Substitutions in a minibinder against an actinomycete acetyltransferase

The target is an acetyltransferase from Actinomycetes.

Target sequence: MPPVASAATAADLTALAALAARTFPLACPPGTLPEDIDHFVATVLSEAAFGTYLEDPDRIVTVVRGDDGPVGYTMLVSAAPTDPDVVSSLTVTPSVEVSKLYVDSAEHGSGIAAALMDSAVQVTRDLGRRALWLGVNQQNLRALKFYRRNGFEQVGEKRFALGAVLHEDFVMQRVLD

Starting binder sequence: MAFFFSFSSREFRRYNYARAQELLDSERFRRLSPETREEARYHLQEFANNDNDYEGIDKFFRLVLEG

Predicted complex (target, then binder):
């Protein structure tokens, strides 16, 4: 039975924040400062923050649940990007941003990431849009392989700061048939 | 290991700006020279006035955390 992705609800918030706290640090690229990781988790990935995300009409939070709650999640953003490096790179707009896609490390190889991606594609179609985009760290070879397998192509590059540390991403875009 | 991630530009900006505001109130900032404090504030203002997720803010943090 393939994993099932469905909308997150308020009942998920505690477990979802815990999942995000477990998964985000492991995805941070080399050089990311532990202090910034901790502060980001405590603010952007808090239970309270996820509560606001669930209420945001421009955000769609989806989970795959295991026996003890969420074991993977996505967050999609339907608001247009403002970063000029993203705006200049995208060739199909309006698009949907895959803002977050995380799977618990214990669940690797279980089809959860594929189920979340399939859900993201379906949400994008339901919004009447023909493309998804995301930023992924240039050193995250596993994520790059997954996204390429899922029809994403590199269309540009962008940078972001997390504290004093500057990170470099590829901007990737998937155009739907 | 965690499988993937992507960050929204808005979340980076909110995080970095909030951290910068915390640093402006810190002992570390107060111990900087007046010239360095003024330069740091200038870079923070540049960050507030642009649309990308890095320009200005990395220079702010370098001045305050490394100076």
């Amino acid at each position: 039975m393939p994993p099932v992705a469905s909308a997150a609800t308020a009942a998920d918030l505690t477990a979802l924040a815990a999942l995000a706290a477990r998964t985000f640090p492991l995805a941070c690229p080399p050089g990311t400062l532990p202090e910034d990781i901790d502060h980001f988790v405590a603010t952007v990935l808090s239970e309270a923050a996820f509560g606001t995300y669930l209420e945001d009409p421009d955000r769609i939070v989806t989970v795959v649940r295991g026996d003890d709650g969420p074991v993977g999640y996505t967050m999609l953003v339907s608001a247009a990007p403002t970063d000029p490096d993203v705006v200049s790179s995208l060739t199909v707009t309006p698009s949907v941003e895959v803002s977050k896609l995380y799977v618990d490390s214990a669940e690797h190889g279980s089809g959860i990431a594929a189920a979340l991606m399939d859900s993201a594609v379906q949400v994008t179609r339901d919004l009447g849009r023909r493309a998804l985009w995301l930023g992924v760290n240039q050193q995250n070879l596993r994520a790059l392989k997954f996204y390429r397998r899922n029809g994403f192509e590199q269309v540009g590059e962008k940078r972001f700061a997390l504290g004093a540390v500057l990170h470099e991403d590829f901007v990737m875009q998937r155009v739907l048939d | 290991m965690a499988f993937f991630f992507s960050f929204s530009s808005r979340e980076f900006r909110r995080y970095n700006y909030a951290r910068a505001q915390e640093l402006l109130d810190s002992e570390r900032f107060r111990r900087l020279s007046p010239e360095t404090r003024e330069e740091a504030r200038y870079h923070l203002q540049e960050f507030a006035n642009n649309d990308n997720d890095y320009e200005g803010i990395d220079k702010f943090f370098r001045l305050v955390l490394e100076g």

All structures here are computed, so every effect on binding is a prediction, not a measurement.

1. Changing binder methionine 1 to tyrosine and phenylalanine 61 to leucine is predicted to impair binding. In the starting design, the first reference, the Met1 backbone hydrogen-bonds to target His108, and Phe61 in helix 4 rests against target Gly163 and Ala164. The candidate cannot be docked reliably, leaving the cause unclear.

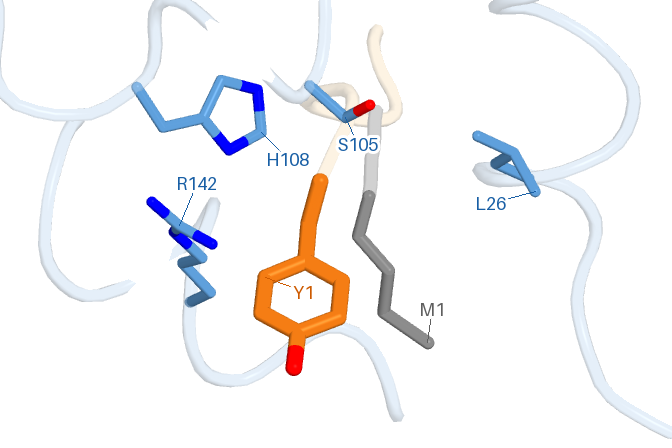
Methionine 1 to tyrosine near target Leu26, His108 and Arg142, with the old side chain gray, the new one orange and target residues blue. Throughout, dashed lines are the polar contacts of just the one model drawn; the text follows the consensus of the predictions, so the two can differ.

2. With glutamate 11 to leucine and phenylalanine 61 to methionine, the binder is less likely to bind, by the model. Glu11 in helix 1 forms salt bridges with target Arg59 and Lys100, which leucine cannot do. Losing that pairing may matter, but the candidate's placement is uncertain.

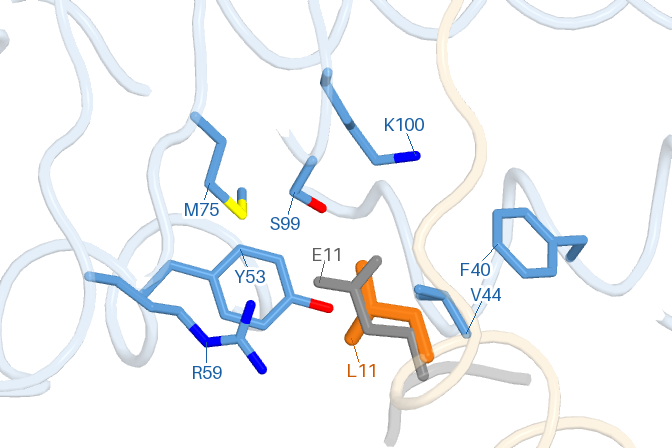
Glutamate 11 to leucine beside target Val44, Arg59 and Lys100.

3. Predicted affinity falls with methionine 1 to valine, glutamate 11 to alanine and arginine 19 to glutamine. Position 11 again loses its charge, as does Arg19, which pairs with target Glu35 and Asp36 in the reference. Weaker charge complementarity is a plausible cause, although no dependable complex emerges.

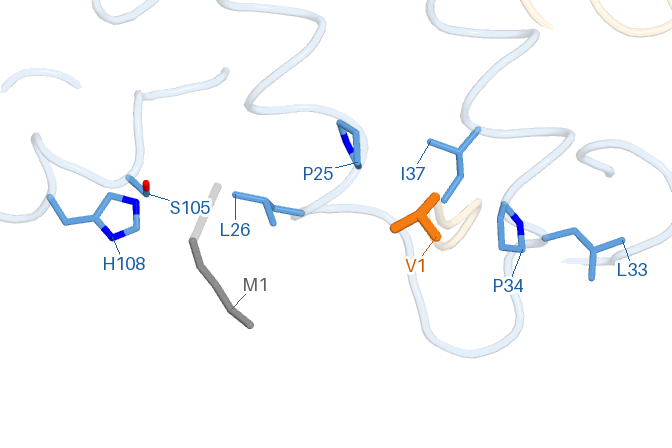
Methionine 1 to valine, overlaid on the reference pose near target Leu26, Ser105 and His108.

4. Asparagine 16 to methionine with arginine 19 to aspartate is predicted to be severely damaging. Methionine cannot reproduce the hydrogen bonds from Asn16 to the backbone of target Ala161 and Gly163, and Asp19 would face the like-charged target Glu35 and Asp36. Both explanations are inferences, since the binding mode is unresolved.

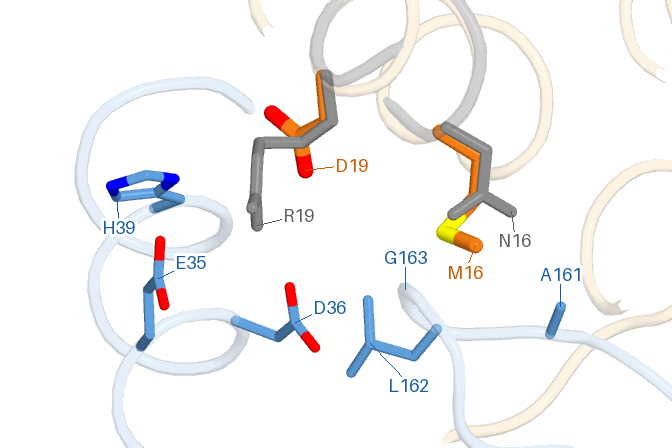
Asparagine 16 to methionine and arginine 19 to aspartate, overlaid on the reference pose near target Glu35, Asp36, Ala161 and Gly163.

5. Serine 9 to asparagine, glutamate 11 to aspartate and aspartate 58 to alanine are together predicted to improve binding greatly. Where Ser9 only grazes the target, the longer Asn9 hydrogen-bonds to its Asp83, Lys158 and Arg159 backbone. Asp11 keeps the salt bridges and adds contact with target Phe40, while Ala58 in helix 4 nestles against target Ala164 and Leu166. Any of the three may contribute, and the candidate becomes the reference.

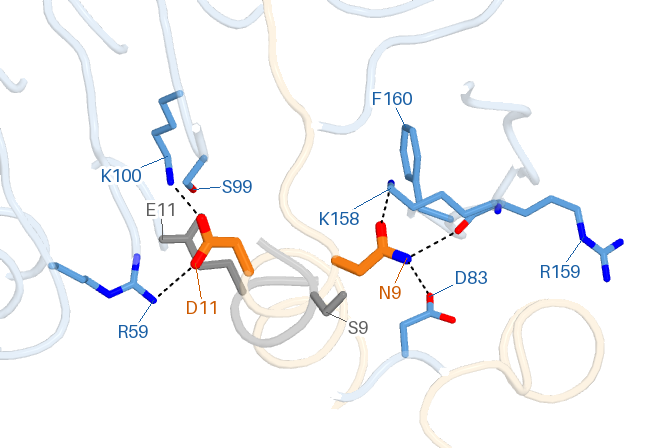
Serine 9 to asparagine and glutamate 11 to aspartate among target Arg59, Asp83, Lys100 and Lys158.

6. A candidate carrying aspartate 11 to glutamate and aspartate 51 to histidine scores below the reference in the model. Glu11 retains the salt bridges but leaves target Phe40, and His51 gives up a hydrogen bond from the binder's loop to target Thr82. The shorter acid may fit better at position 11, though its effect is not isolated.

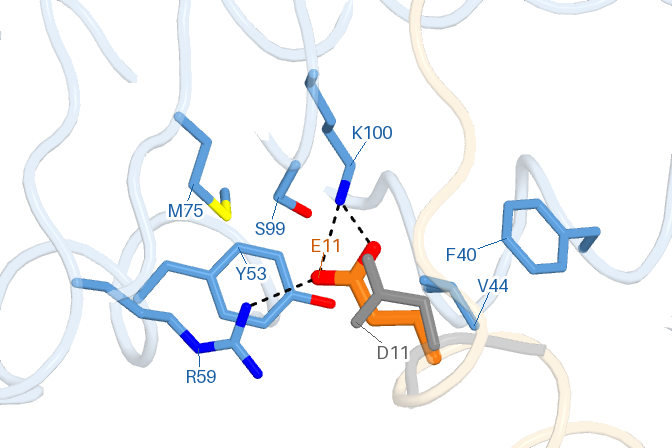
Aspartate 11 to glutamate near target Phe40, Arg59 and Lys100.

7. Phenylalanine 5 to alanine with tyrosine 54 to leucine is predicted to be advantageous. Ala5, in the N-terminal loop, stays against target Ala27 but releases Tyr102 and Asn140. Leu54 in helix 4 forfeits the tyrosine's hydrogen bonds, including those to target Asp83 and Asp85, while extending its packing from target Arg159 and Phe160 to Ala161. The contacts do not clearly explain the gain, but neither ring appears essential. Both substitutions enter the reference.

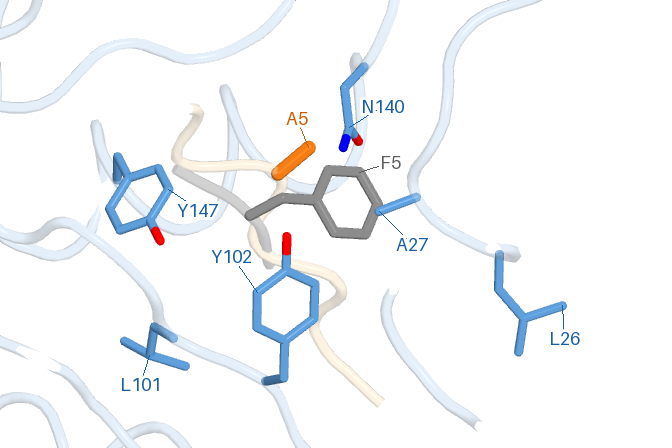
Phenylalanine 5 to alanine near target Ala27, Tyr102 and Asn140.

8. Predicted affinity falls sharply with methionine 1 to aspartate, phenylalanine 3 to glutamate and phenylalanine 61 to leucine. Asp1 trades a backbone hydrogen bond to target His108 for a salt bridge with target Arg142. Glu3, like Phe3 in this reference, makes only glancing contact, and Leu61 keeps the same partners. These changes do not account for so large a drop.

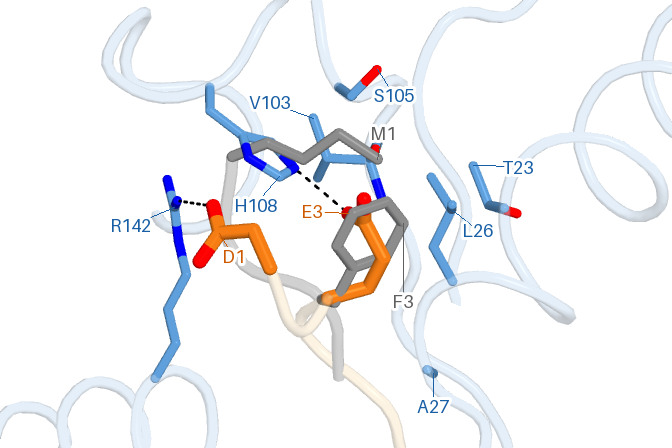
Methionine 1 to aspartate and phenylalanine 3 to glutamate near target Leu26, His108 and Arg142.

9. The pairing of phenylalanine 3 to leucine and phenylalanine 61 to tyrosine is predicted to impair binding. Leu3 merely brushes target Ala143, and Tyr61 still lies against target Gly163 and Ala164. With so little altered at the interface, the reason is not evident.

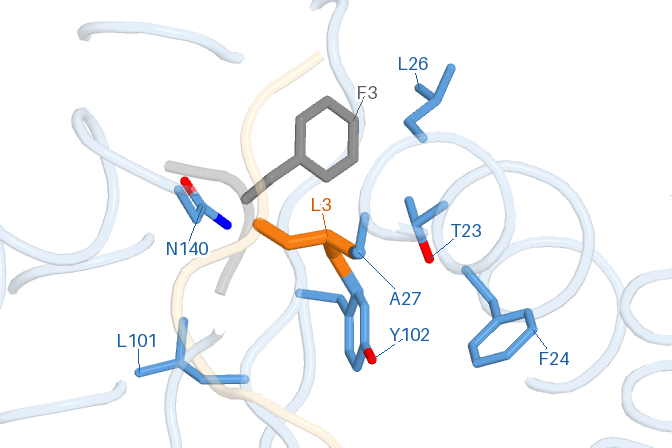
Phenylalanine 3 to leucine near target Ala27, Leu101, Tyr102 and Asn140.

10. After arginine 10 to phenylalanine, aspartate 11 to glycine and tyrosine 15 to phenylalanine, the binder is far less likely to bind, by the model. Helix 1 loses the groups through which Arg10 bonds to the backbone of target Ala79 and Ala80, Asp11 to target Arg59 and Lys100, and Tyr15 to target Asp36. Glycine may also loosen the helix. No reliable pose is available to test these explanations.

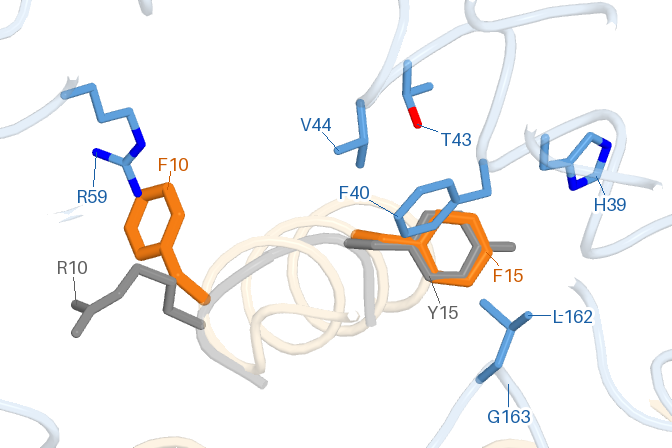
Arginine 10 to phenylalanine and tyrosine 15 to phenylalanine near target His39, Phe40, Arg59 and Leu162.

11. Predicted affinity rises with phenylalanine 3 to aspartate and serine 6 to alanine. Unlike the loosely engaged Phe3, Asp3 forms a salt bridge with target Arg142 and hydrogen-bonds to target His108 and the Ala143 backbone. Ala6 exchanges serine's hydrogen bonds to the backbone of target Val98 and Ser99 for packing against Val98 and Lys100 and a backbone bond to Tyr102. The pair probably seats the N-terminal loop better, and both are carried forward.

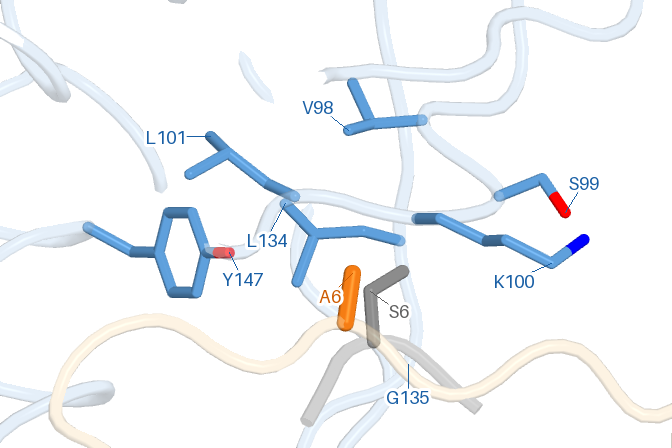
Serine 6 to alanine beside target Val98, Ser99 and Lys100.

12. Phenylalanine 7 to glutamine with leucine 44 to phenylalanine is predicted to be tolerated, with essentially no change. Phe7 lies among target Phe24, Ala27, Pro29 and Phe160, whereas Gln7 moves against target Phe40 and hydrogen-bonds to Lys100 and Tyr102. The polar contacts may offset the lost packing. Binder position 44 in helix 3 has no lasting target contact either way, and the reference is retained.

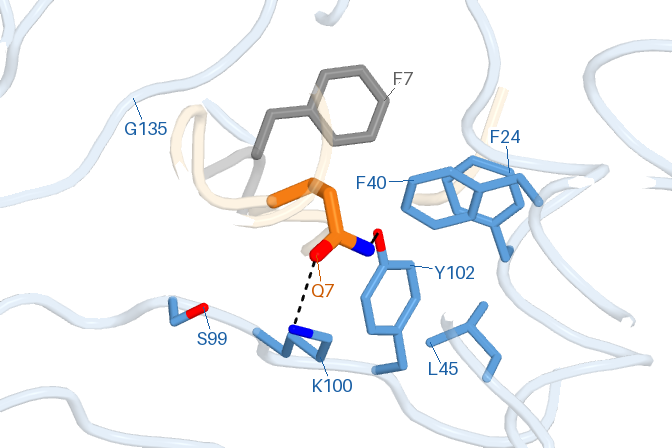
Phenylalanine 7 to glutamine among target Phe24, Phe40, Lys100 and Tyr102.

13. The candidate with phenylalanine 12 to isoleucine and asparagine 16 to serine scores below the reference in the model. Ile12 keeps target Phe40 and Phe160 but no longer reaches Phe24 or Leu162, and Ser16 loses the hydrogen bonds to the backbone of target Ala161 and Gly163. Both replacements may be too short for their sites.

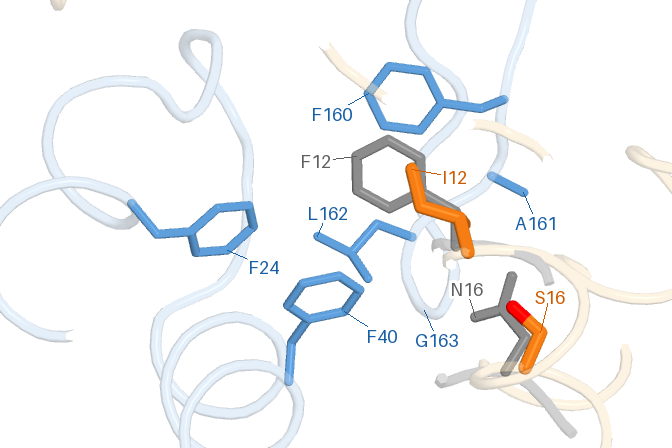
Phenylalanine 12 to isoleucine and asparagine 16 to serine near target Phe24, Phe40, Phe160 and Ala161.

14. Alanine 6 to glycine, glutamate 55 to alanine and alanine 58 to valine are predicted to impair binding severely. Gly6 only skims the target strand where Ala6 packs, and Ala55 in helix 4 loses a salt bridge with target Arg159. Val58 adds contact with target Leu166, but this apparently cannot make up for a looser loop and the missing charge pair.

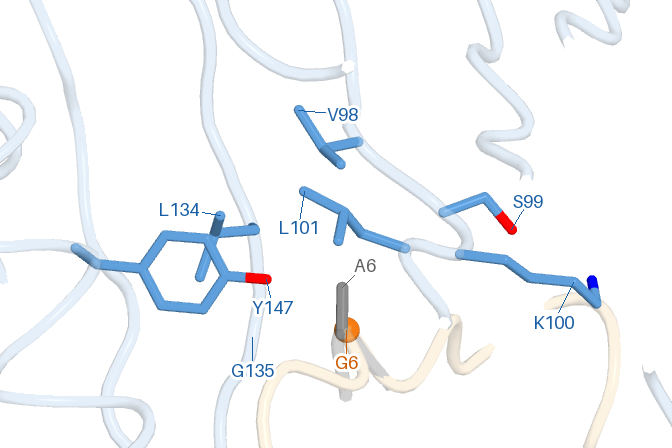
Alanine 6 to glycine beside target Val98, Lys100 and Leu101.

15. Predicted affinity holds about level with tyrosine 17 to leucine and leucine 44 to phenylalanine. Neither binder position engages the target consistently, before or after, which probably explains the neutral result. The reference stays unchanged.

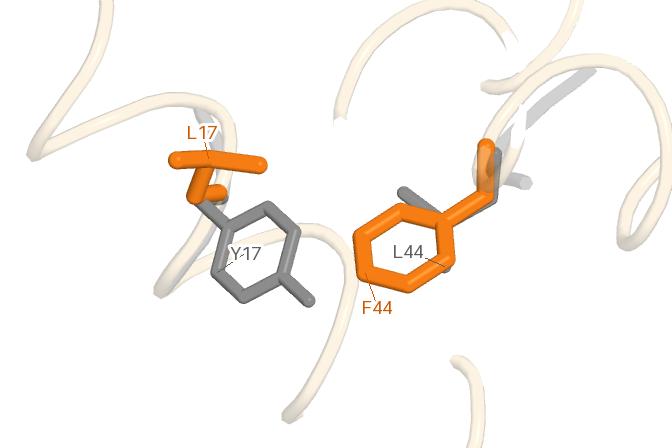
Tyrosine 17 to leucine and leucine 44 to phenylalanine, with no target residue close enough to draw.

The best design is candidate 11, which has a confidently modeled interface and is predicted to bind far better than the starting design. It carries the substitutions Asp3, Ala5, Ala6, Asn9, Asp11, Leu54 and Ala58.

Final binder sequence: MADFAAFSNRDFRRYNYARAQELLDSERFRRLSPETREEARYHLQEFANNDNDLEGIAKFFRLVLEG

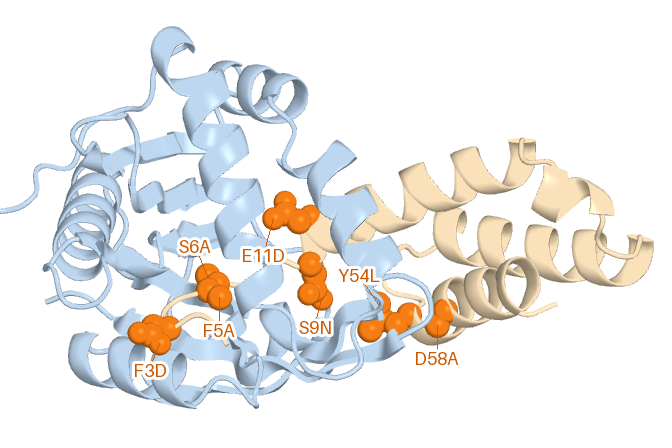
The final complex, with the target pale blue, the binder pale orange and side chains that differ from the start as orange spheres.

The predictions favor an interface carried by the binder's N-terminal loop and helix 1, supported by helix 4, although no substitution is tested alone. In the loop, they favor aspartate at position 3, facing target His108 and Arg142, and alanine at 5 and 6. Phe4 packs against target Leu101, Val103 and Phe146, while position 7 accepts phenylalanine or glutamine.

In helix 1, the favored pattern is an acid at 11 for target Lys100, preferably aspartate, and a large aromatic at 12 for target Phe24, Phe40, Phe160 and Leu162. Asn9, Arg10, Tyr15, Asn16 and Arg19 supply the surrounding hydrogen bonds. In helix 4, nonpolar Leu54, Ala58 and Phe61 cover the target between Arg159 and Ala164, and Glu55 pairs with target Arg159.

The model counsels against an uncharged residue at 11, an acid at 19, glycine at 6, shorter side chains at 12 and 16, and stripping polar groups from helix 1. Replacements of Met1 or Phe61 appear only in candidates predicted to bind less well, so both are best retained.